The target is the group-specific protein from Bacillus cereus.

Target sequence: MNNRRLEFDYKTASCADLGHGLKRYYWMKEIQIVGNEYLDIQLAVQENQAVIGTGFSTHPLQNIYGVGTRPIYQFIMIISLYNAEAANVETKVLLNVWAMAIEWSER

Starting minibinder sequence: SEPEQDVEGVVAELEEEAGDNETLRRLRAALRRYGRRNRGRITQDAGFELIAEAYSEADKDDRADVVKQIEVFKEYVERNQ

The two are predicted to dock like this:
Amino acid sequence: MNNRRLEFDYKTASCADLGHGLKRYYWMKEIQIVGNEYLDIQLAVQENQAVIGTGFSTHPLQNIYGVGTRPIYQFIMIISLYNAEAANVETKVLLNVWAMAIEWSER
Amino acid sequence: SEPEQDVEGVVAELEEEAGDNETLRRLRAALRRYGRRNRGRITQDAGFELIAEAYSEADKDDRADVVKQIEVFKEYVERNQ
Repeated sequence: MNNRRLEFDYKTASCADLGHGLKRYYWMKEIQIVGNEYLDIQLAVQENQAVIGTGFSTHPLQNIYGVGTRPIYQFIMIISLYNAEAANVETKVLLNVWAMAIEWSER
Repeated sequence: SEPEQDVEGVVAELEEEAGDNETLRRLRAALRRYGRRNRGRITQDAGFELIAEAYSEADKDDRADVVKQIEVFKEYVERNQ
């Protein structure tokens, strides 16, 4: 089964500069996910940064679980969500996802 | 230190861009209540959290209006950084 994927990148994020080389990227988007389906959330920060933390929430809270996170590159993370409702039940929620990033460069 | 916004400025921006319905009035009241507890200031994260709470509480028909407030608030924050 191929997971549906939503892609978010820094160009569409709300960004907070926290100082000390830290930035927080933040996305909010209304999504719909069917029960018994997975949804991958791809988060990209700038190529000269590394993701050091990430998370999500749904509003309202629903029967949707984070079932994995994995990096693709230092600046790209994937969060995999699973909707544990019965098949054919559609869930519509406001998804909030975020990434913490630091400046990163190769020597 | 996370950037902060003036609550009255945020409320005024949302009022200018929003339709008039009960859910949007409750969102603005929640923002004002937050301001009273926080010296008239609000962080970007707290603002998004209050919008998300309004979405959770909204009737199905009002949710689209709340989603529009996300973009209005985001643009206001970007403009006033």

All structures and binding effects here come from computation rather than measurement.

Binder Ser56, in helix 3, rests against target Pro60. Does mutating Ser56 to Leu weaken binding relative to the starting design?

Prediction: Yes, it binds less well. Leucine still meets Pro60, but binder Tyr55 no longer does, suggesting that the bulkier side chain displaces its neighbor.

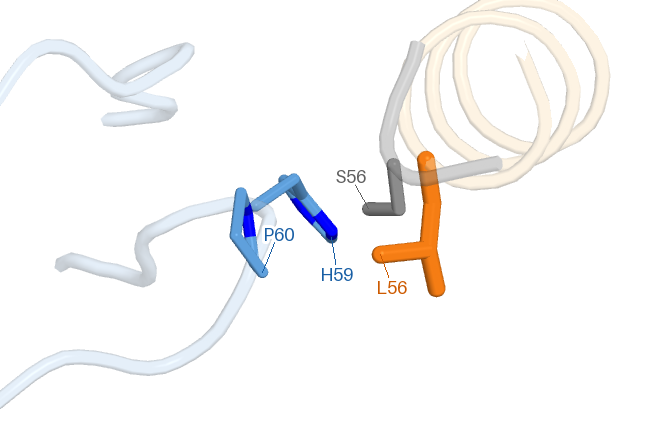
Ser56 to Leu near target His59 and Pro60, with the old side chain gray, the new one orange and target residues blue. In every panel, a dashed line is a polar contact in that particular model; the text counts only contacts that most of the models share.

Binder Asp45, in helix 3, forms a salt bridge with target Arg24. If I mutate Asp45 to Leu, does binding go down?

Prediction: No, it goes up, and this becomes the current lead. Leucine lies against target Arg24 and Tyr26. Covering their nonpolar surfaces probably outweighs the lost charge pair.

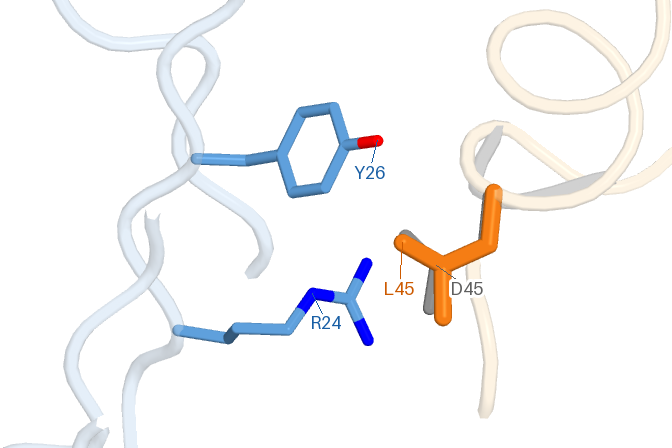
Asp45 to Leu beside target Arg24 and Tyr26.

Binder Glu2, in the N-terminal loop, also pairs with target Arg24. Will Glu2 to Asp engage the target more strongly than the current lead?

Prediction: No, about as strongly, so Glu2 stays. The shorter acid still makes the salt bridge.

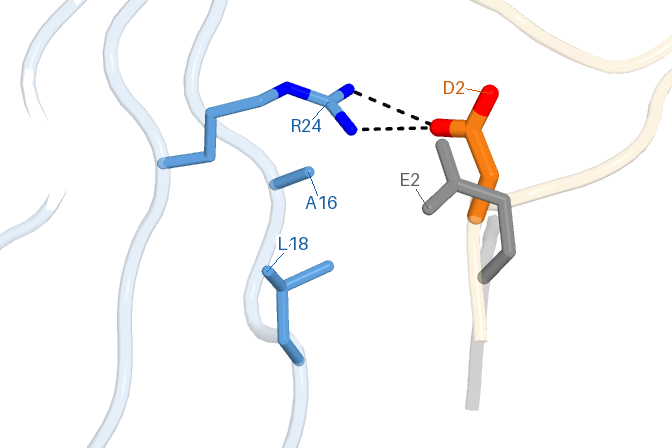
Glu2 to Asp near target Ala16, Leu18 and Arg24.

Binder Arg63, in helix 4, grazes target Glu30, Pro60 and Lys92. Does Arg63 to His give tighter, looser or the same binding?

Prediction: The same, and the mutation is not kept. Histidine only brushes Glu30 and Lys92, so neither side chain seems to contribute much.

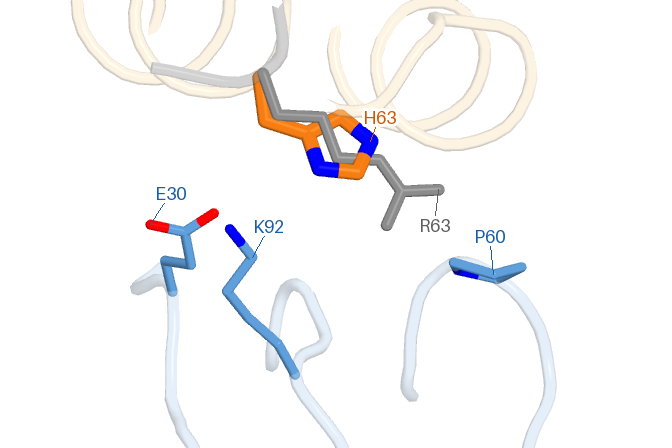
Arg63 to His near target Glu30, Pro60 and Lys92.

Back at the binder's salt bridge with target Arg24, is Glu2 to Trp worth synthesizing for tighter binding?

Prediction: No, it probably binds worse. Tryptophan settles against target Leu18, which apparently does not repay the loss of the bridge.

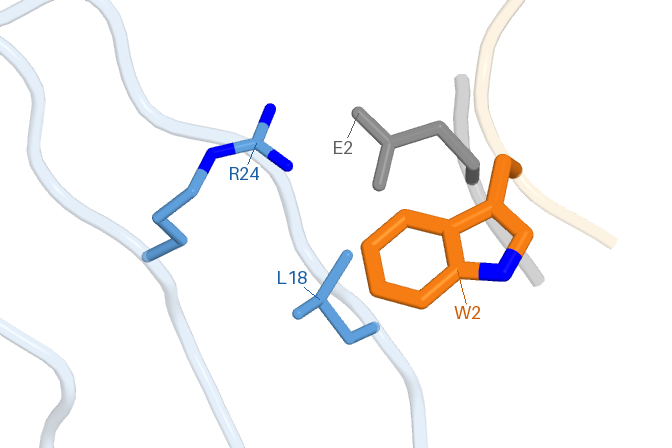
Glu2 to Trp near target Leu18 and Arg24.

Binder Tyr55, in helix 3, hydrogen-bonds to target Glu30 and nestles against it, His59, Pro60, Val93 and Leu94. Binder Glu78, in helix 4, skims target Ala13. Does combining Tyr55 to Val with Glu78 to Asp weaken binding?

Prediction: Yes, greatly. Valine reaches only Leu94, and Asp78 makes no lasting contact. Binder Arg63 gains a salt bridge with Glu30, while binder Lys74 trades its hydrogen bond to the target's Thr12 backbone for packing against Ala13 and Ser14. The missing ring is the likeliest cause, though this step cannot separate the mutations.

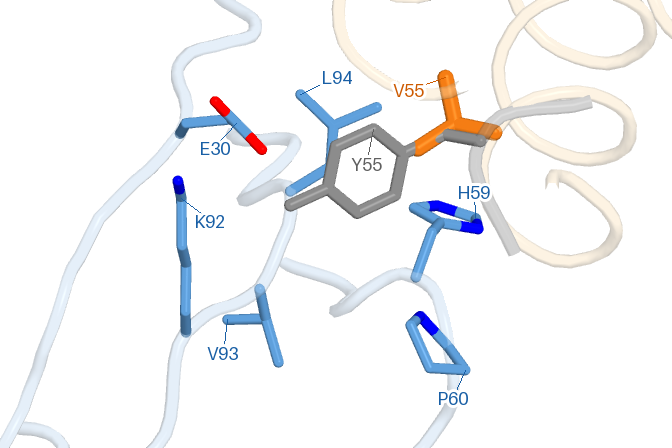
Tyr55 to Val among target Glu30, His59, Pro60, Lys92, Val93 and Leu94.

Binder Ile70, in helix 4, sits against target Met28 and Leu94. If I introduce Ile70 to Lys, does binding drop?

Prediction: Yes, steeply. Lysine touches Met28 and hydrogen-bonds to its backbone but leaves Leu94. Binder Pro3 also loses target Ala16, and Tyr55 loses Pro60. A charge seems poorly suited to this hydrophobic patch.

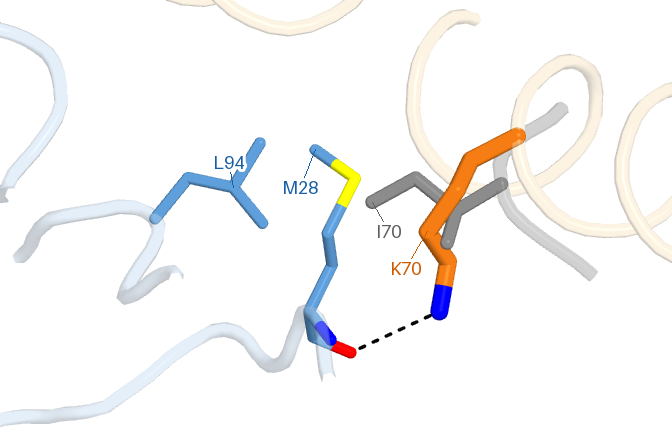
Ile70 to Lys beside target Met28 and Leu94.

Binder Tyr55 offers both a packing ring and a hydroxyl bonded to target Glu30. Will Tyr55 to Phe strengthen the interaction?

Prediction: No, it weakens it. The ring keeps all its partners but the hydrogen bond disappears, which suggests that the hydroxyl itself matters.

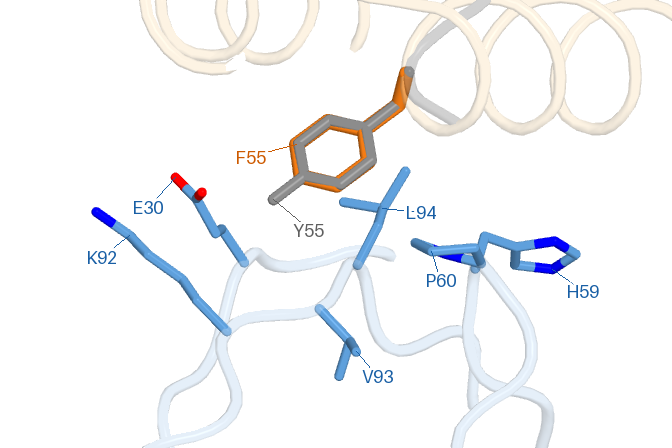
Tyr55 to Phe among target Glu30, His59, Pro60, Lys92, Val93 and Leu94.

Binder Leu45 covers target Arg24 and Tyr26, and binder Ser56 touches target Pro60. What is the verdict on Leu45 to Asp with Ser56 to Glu: tighter, looser or the same?

Prediction: Looser. Asp45 restores the Arg24 salt bridge, and binder Gln44 gains a hydrogen bond to the target's Cys15 backbone. Glu56 touches Pro60, but Tyr55 again loses it. Undoing the earlier gain at position 45 could explain the drop, leaving Glu56's share uncertain.

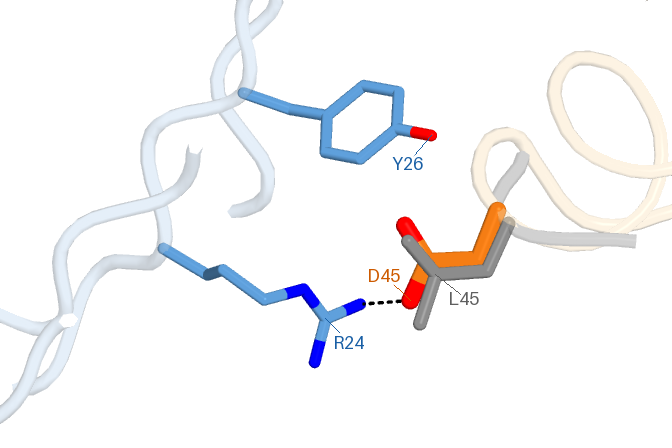
Leu45 to Asp beside target Arg24 and Tyr26.

Binder Asn21 lies in a loop with no stable target contact. Is Asn21 to Asp worth making for tighter binding?

Prediction: Probably not; binding looks unchanged. Aspartate finds no partner either, and the current lead stands.

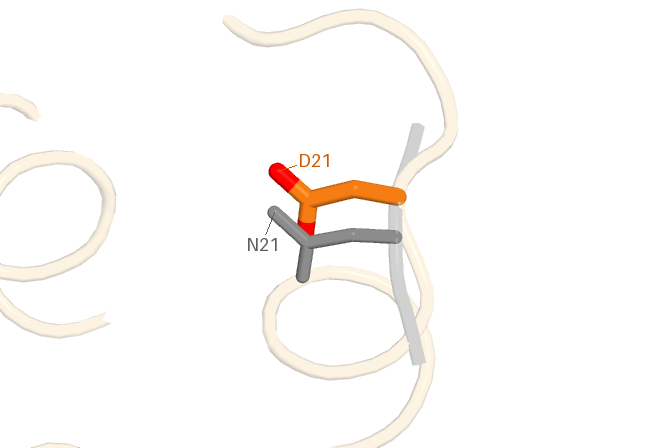
Asn21 to Asp, with no target residue close enough to draw.

Binder Glu2 still pairs with target Arg24. Does the Glu2 to Thr variant bind less well than the current lead?

Prediction: Yes, less well. Threonine makes no persistent contact. Taken with the aspartate and tryptophan results, this points to a need for negative charge here.

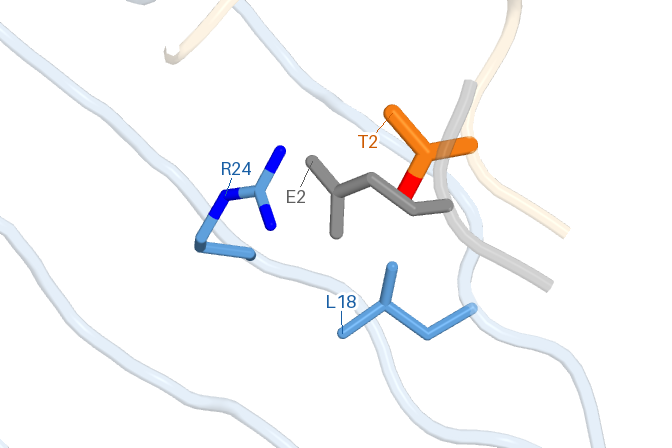
Glu2 to Thr near target Leu18 and Arg24.

Binder Ile70 fits against target Met28 and Leu94. If I mutate Ile70 to Val, does binding go down?

Prediction: No, it holds steady, and Ile70 stays. Valine keeps both contacts, so hydrophobic character seems to matter more than exact size.

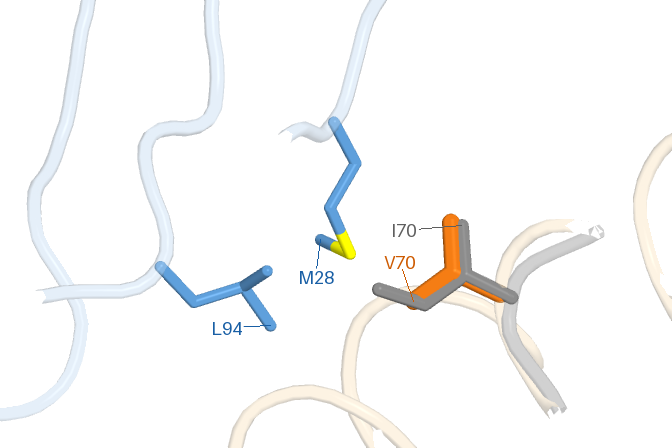
Ile70 to Val beside target Met28 and Leu94.

Binder Ala52, in helix 3, touches target His59, while Glu2 bridges to target Arg24. Will Glu2 to Asp with Ala52 to Ser engage the target more strongly?

Prediction: Yes, more strongly, and both enter the current lead. Asp2 keeps the salt bridge, while Ser52 retains His59 and adds a hydrogen bond to target Asn96. Since Asp2 alone made no difference, the serine probably supplies the gain.

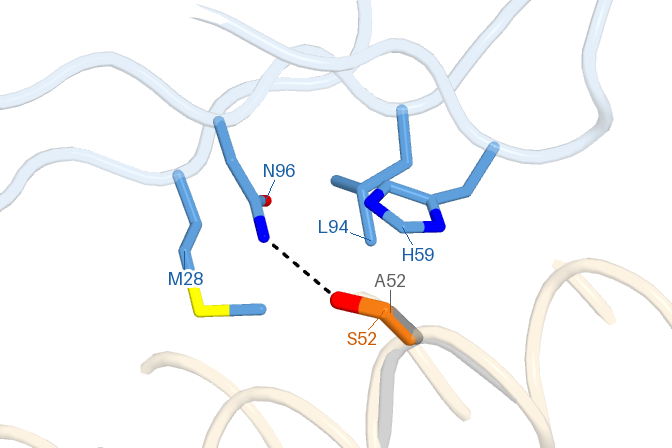
Ala52 to Ser near target Met28, His59, Leu94 and Asn96.

In helix 4, binder Lys60 has no settled contact, and Arg63 brushes target Glu30, Pro60 and Lys92. Is binding tighter, looser or the same with Lys60 to Glu plus Arg63 to His?

Prediction: The same, so neither is kept. Glu60 forms a salt bridge with target Lys92, which His63 also leans on and hydrogen-bonds to. Water may compete for these polar groups, offsetting any benefit.

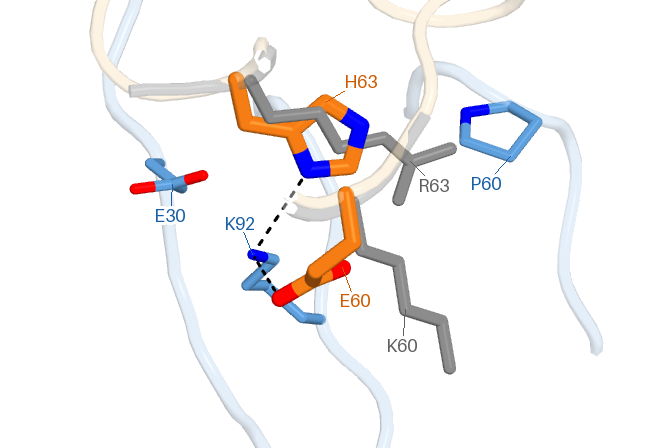
Lys60 to Glu and Arg63 to His near target Glu30, Pro60 and Lys92.

Binder Gln5, in the first strand, makes no sustained target contact. Is Gln5 to Val worth synthesizing for tighter binding?

Prediction: Yes, likely worth it, and it joins the current lead. Valine has no steady contact either, but binder Ser1 gains a backbone-to-backbone hydrogen bond with target Asp17. Valine favors strands and may help position the N-terminus.

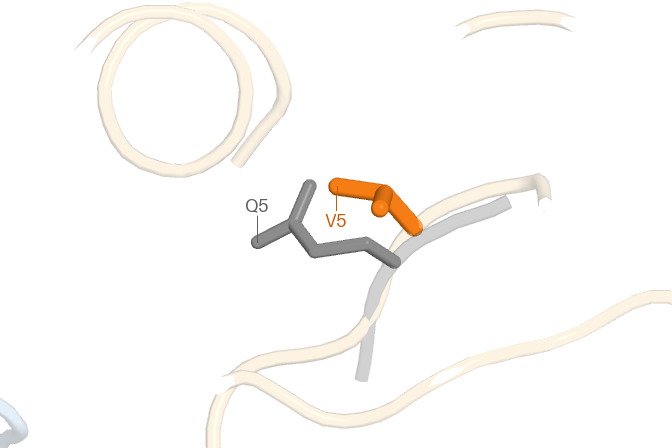
Gln5 to Val, with no target residue close enough to draw.

Binder Val67, in helix 4, rests on target Glu30. Does Val67 to His bind less well than the current lead?

Prediction: Yes, less well. Histidine keeps the contact and hydrogen-bonds to the Glu30 backbone, but binder Tyr55 loses target Pro60. The larger ring may crowd this area.

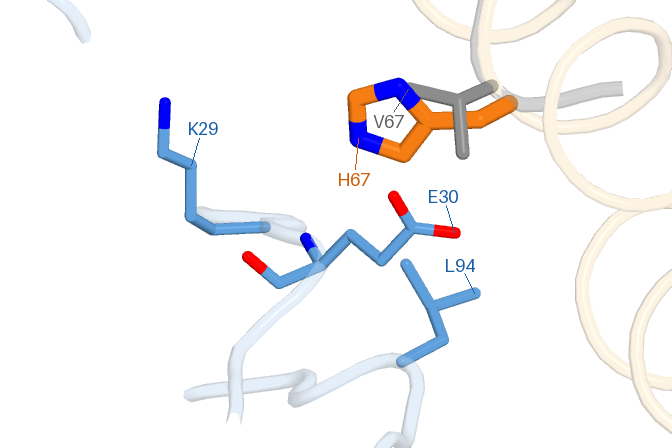
Val67 to His near target Lys29, Glu30 and Leu94.

Binder Glu49, in helix 3, has no regular partner on the target. If I introduce Glu49 to Arg, does binding fall?

Prediction: No, it stays level, and Glu49 is retained. Arginine also finds no partner, which probably explains why the charge reversal is tolerated.

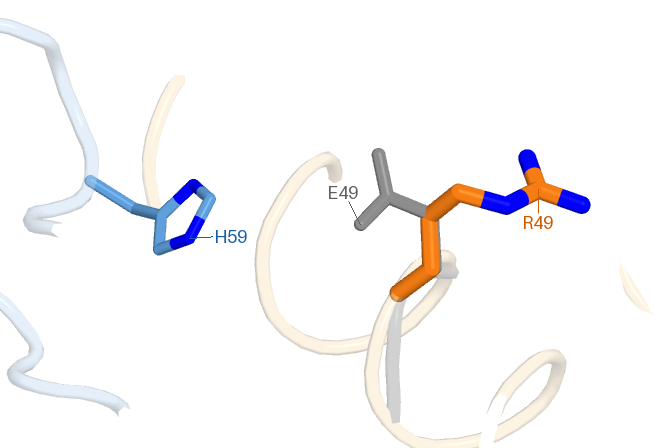
Glu49 to Arg near target His59.

In helix 4, binder Lys74 hydrogen-bonds to the target's Thr12 backbone and lies against Ser14, while Arg63 skims target Glu30, Pro60 and Lys92. Will Arg63 to Ser with Lys74 to Leu strengthen binding?

Prediction: No, it becomes far weaker. Ser63 just brushes Glu30 and Lys92. Leu74 loses the hydrogen bond and hardly reaches Ser14, and the link between binder Ser1 and target Asp17 disappears. Losing the lysine is the likelier cause, although neither mutation is tested alone.

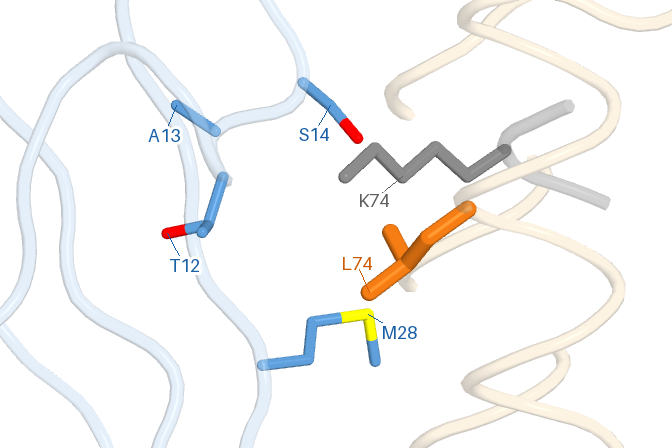
Lys74 to Leu near target Thr12, Ala13, Ser14 and Met28.

The best design overall carries Glu2 to Asp, Gln5 to Val, Asp45 to Leu and Ala52 to Ser. It is predicted to bind far better than the starting design, with a confidently modelled interface.

Final sequence: SDPEVDVEGVVAELEEEAGDNETLRRLRAALRRYGRRNRGRITQLAGFELISEAYSEADKDDRADVVKQIEVFKEYVERNQ

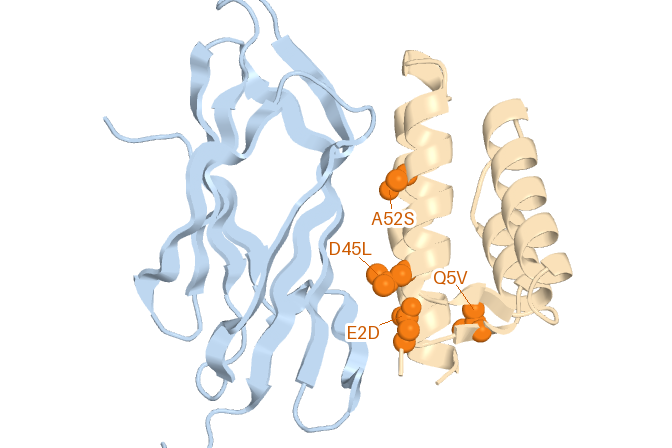
The final complex, with the target pale blue, the binder pale orange and side chains that differ from the start as orange spheres.

The predictions favor hydrophobic coverage of the target's strands: binder Leu45 over Arg24 and Tyr26, isoleucine or valine at 70 over Met28 and Leu94, and the unvaried Phe48 over Ser14, Tyr26 and Met28. Binder position 55 does best as tyrosine, with a ring for the patch around target His59, Pro60 and Leu94 and a hydroxyl for Glu30.

They also favor an acid at binder position 2 for target Arg24, valine at 5 and, less certainly, serine at 52 for target Asn96 and lysine at 74 for the target's Thr12 backbone. The changes tried at binder positions 21, 49, 60 and 63 offer no predicted gain. The models argue against lysine at 70, an uncharged residue at 2, and larger side chains at 56 or 67, which accompany the loss of Tyr55's contact with target Pro60.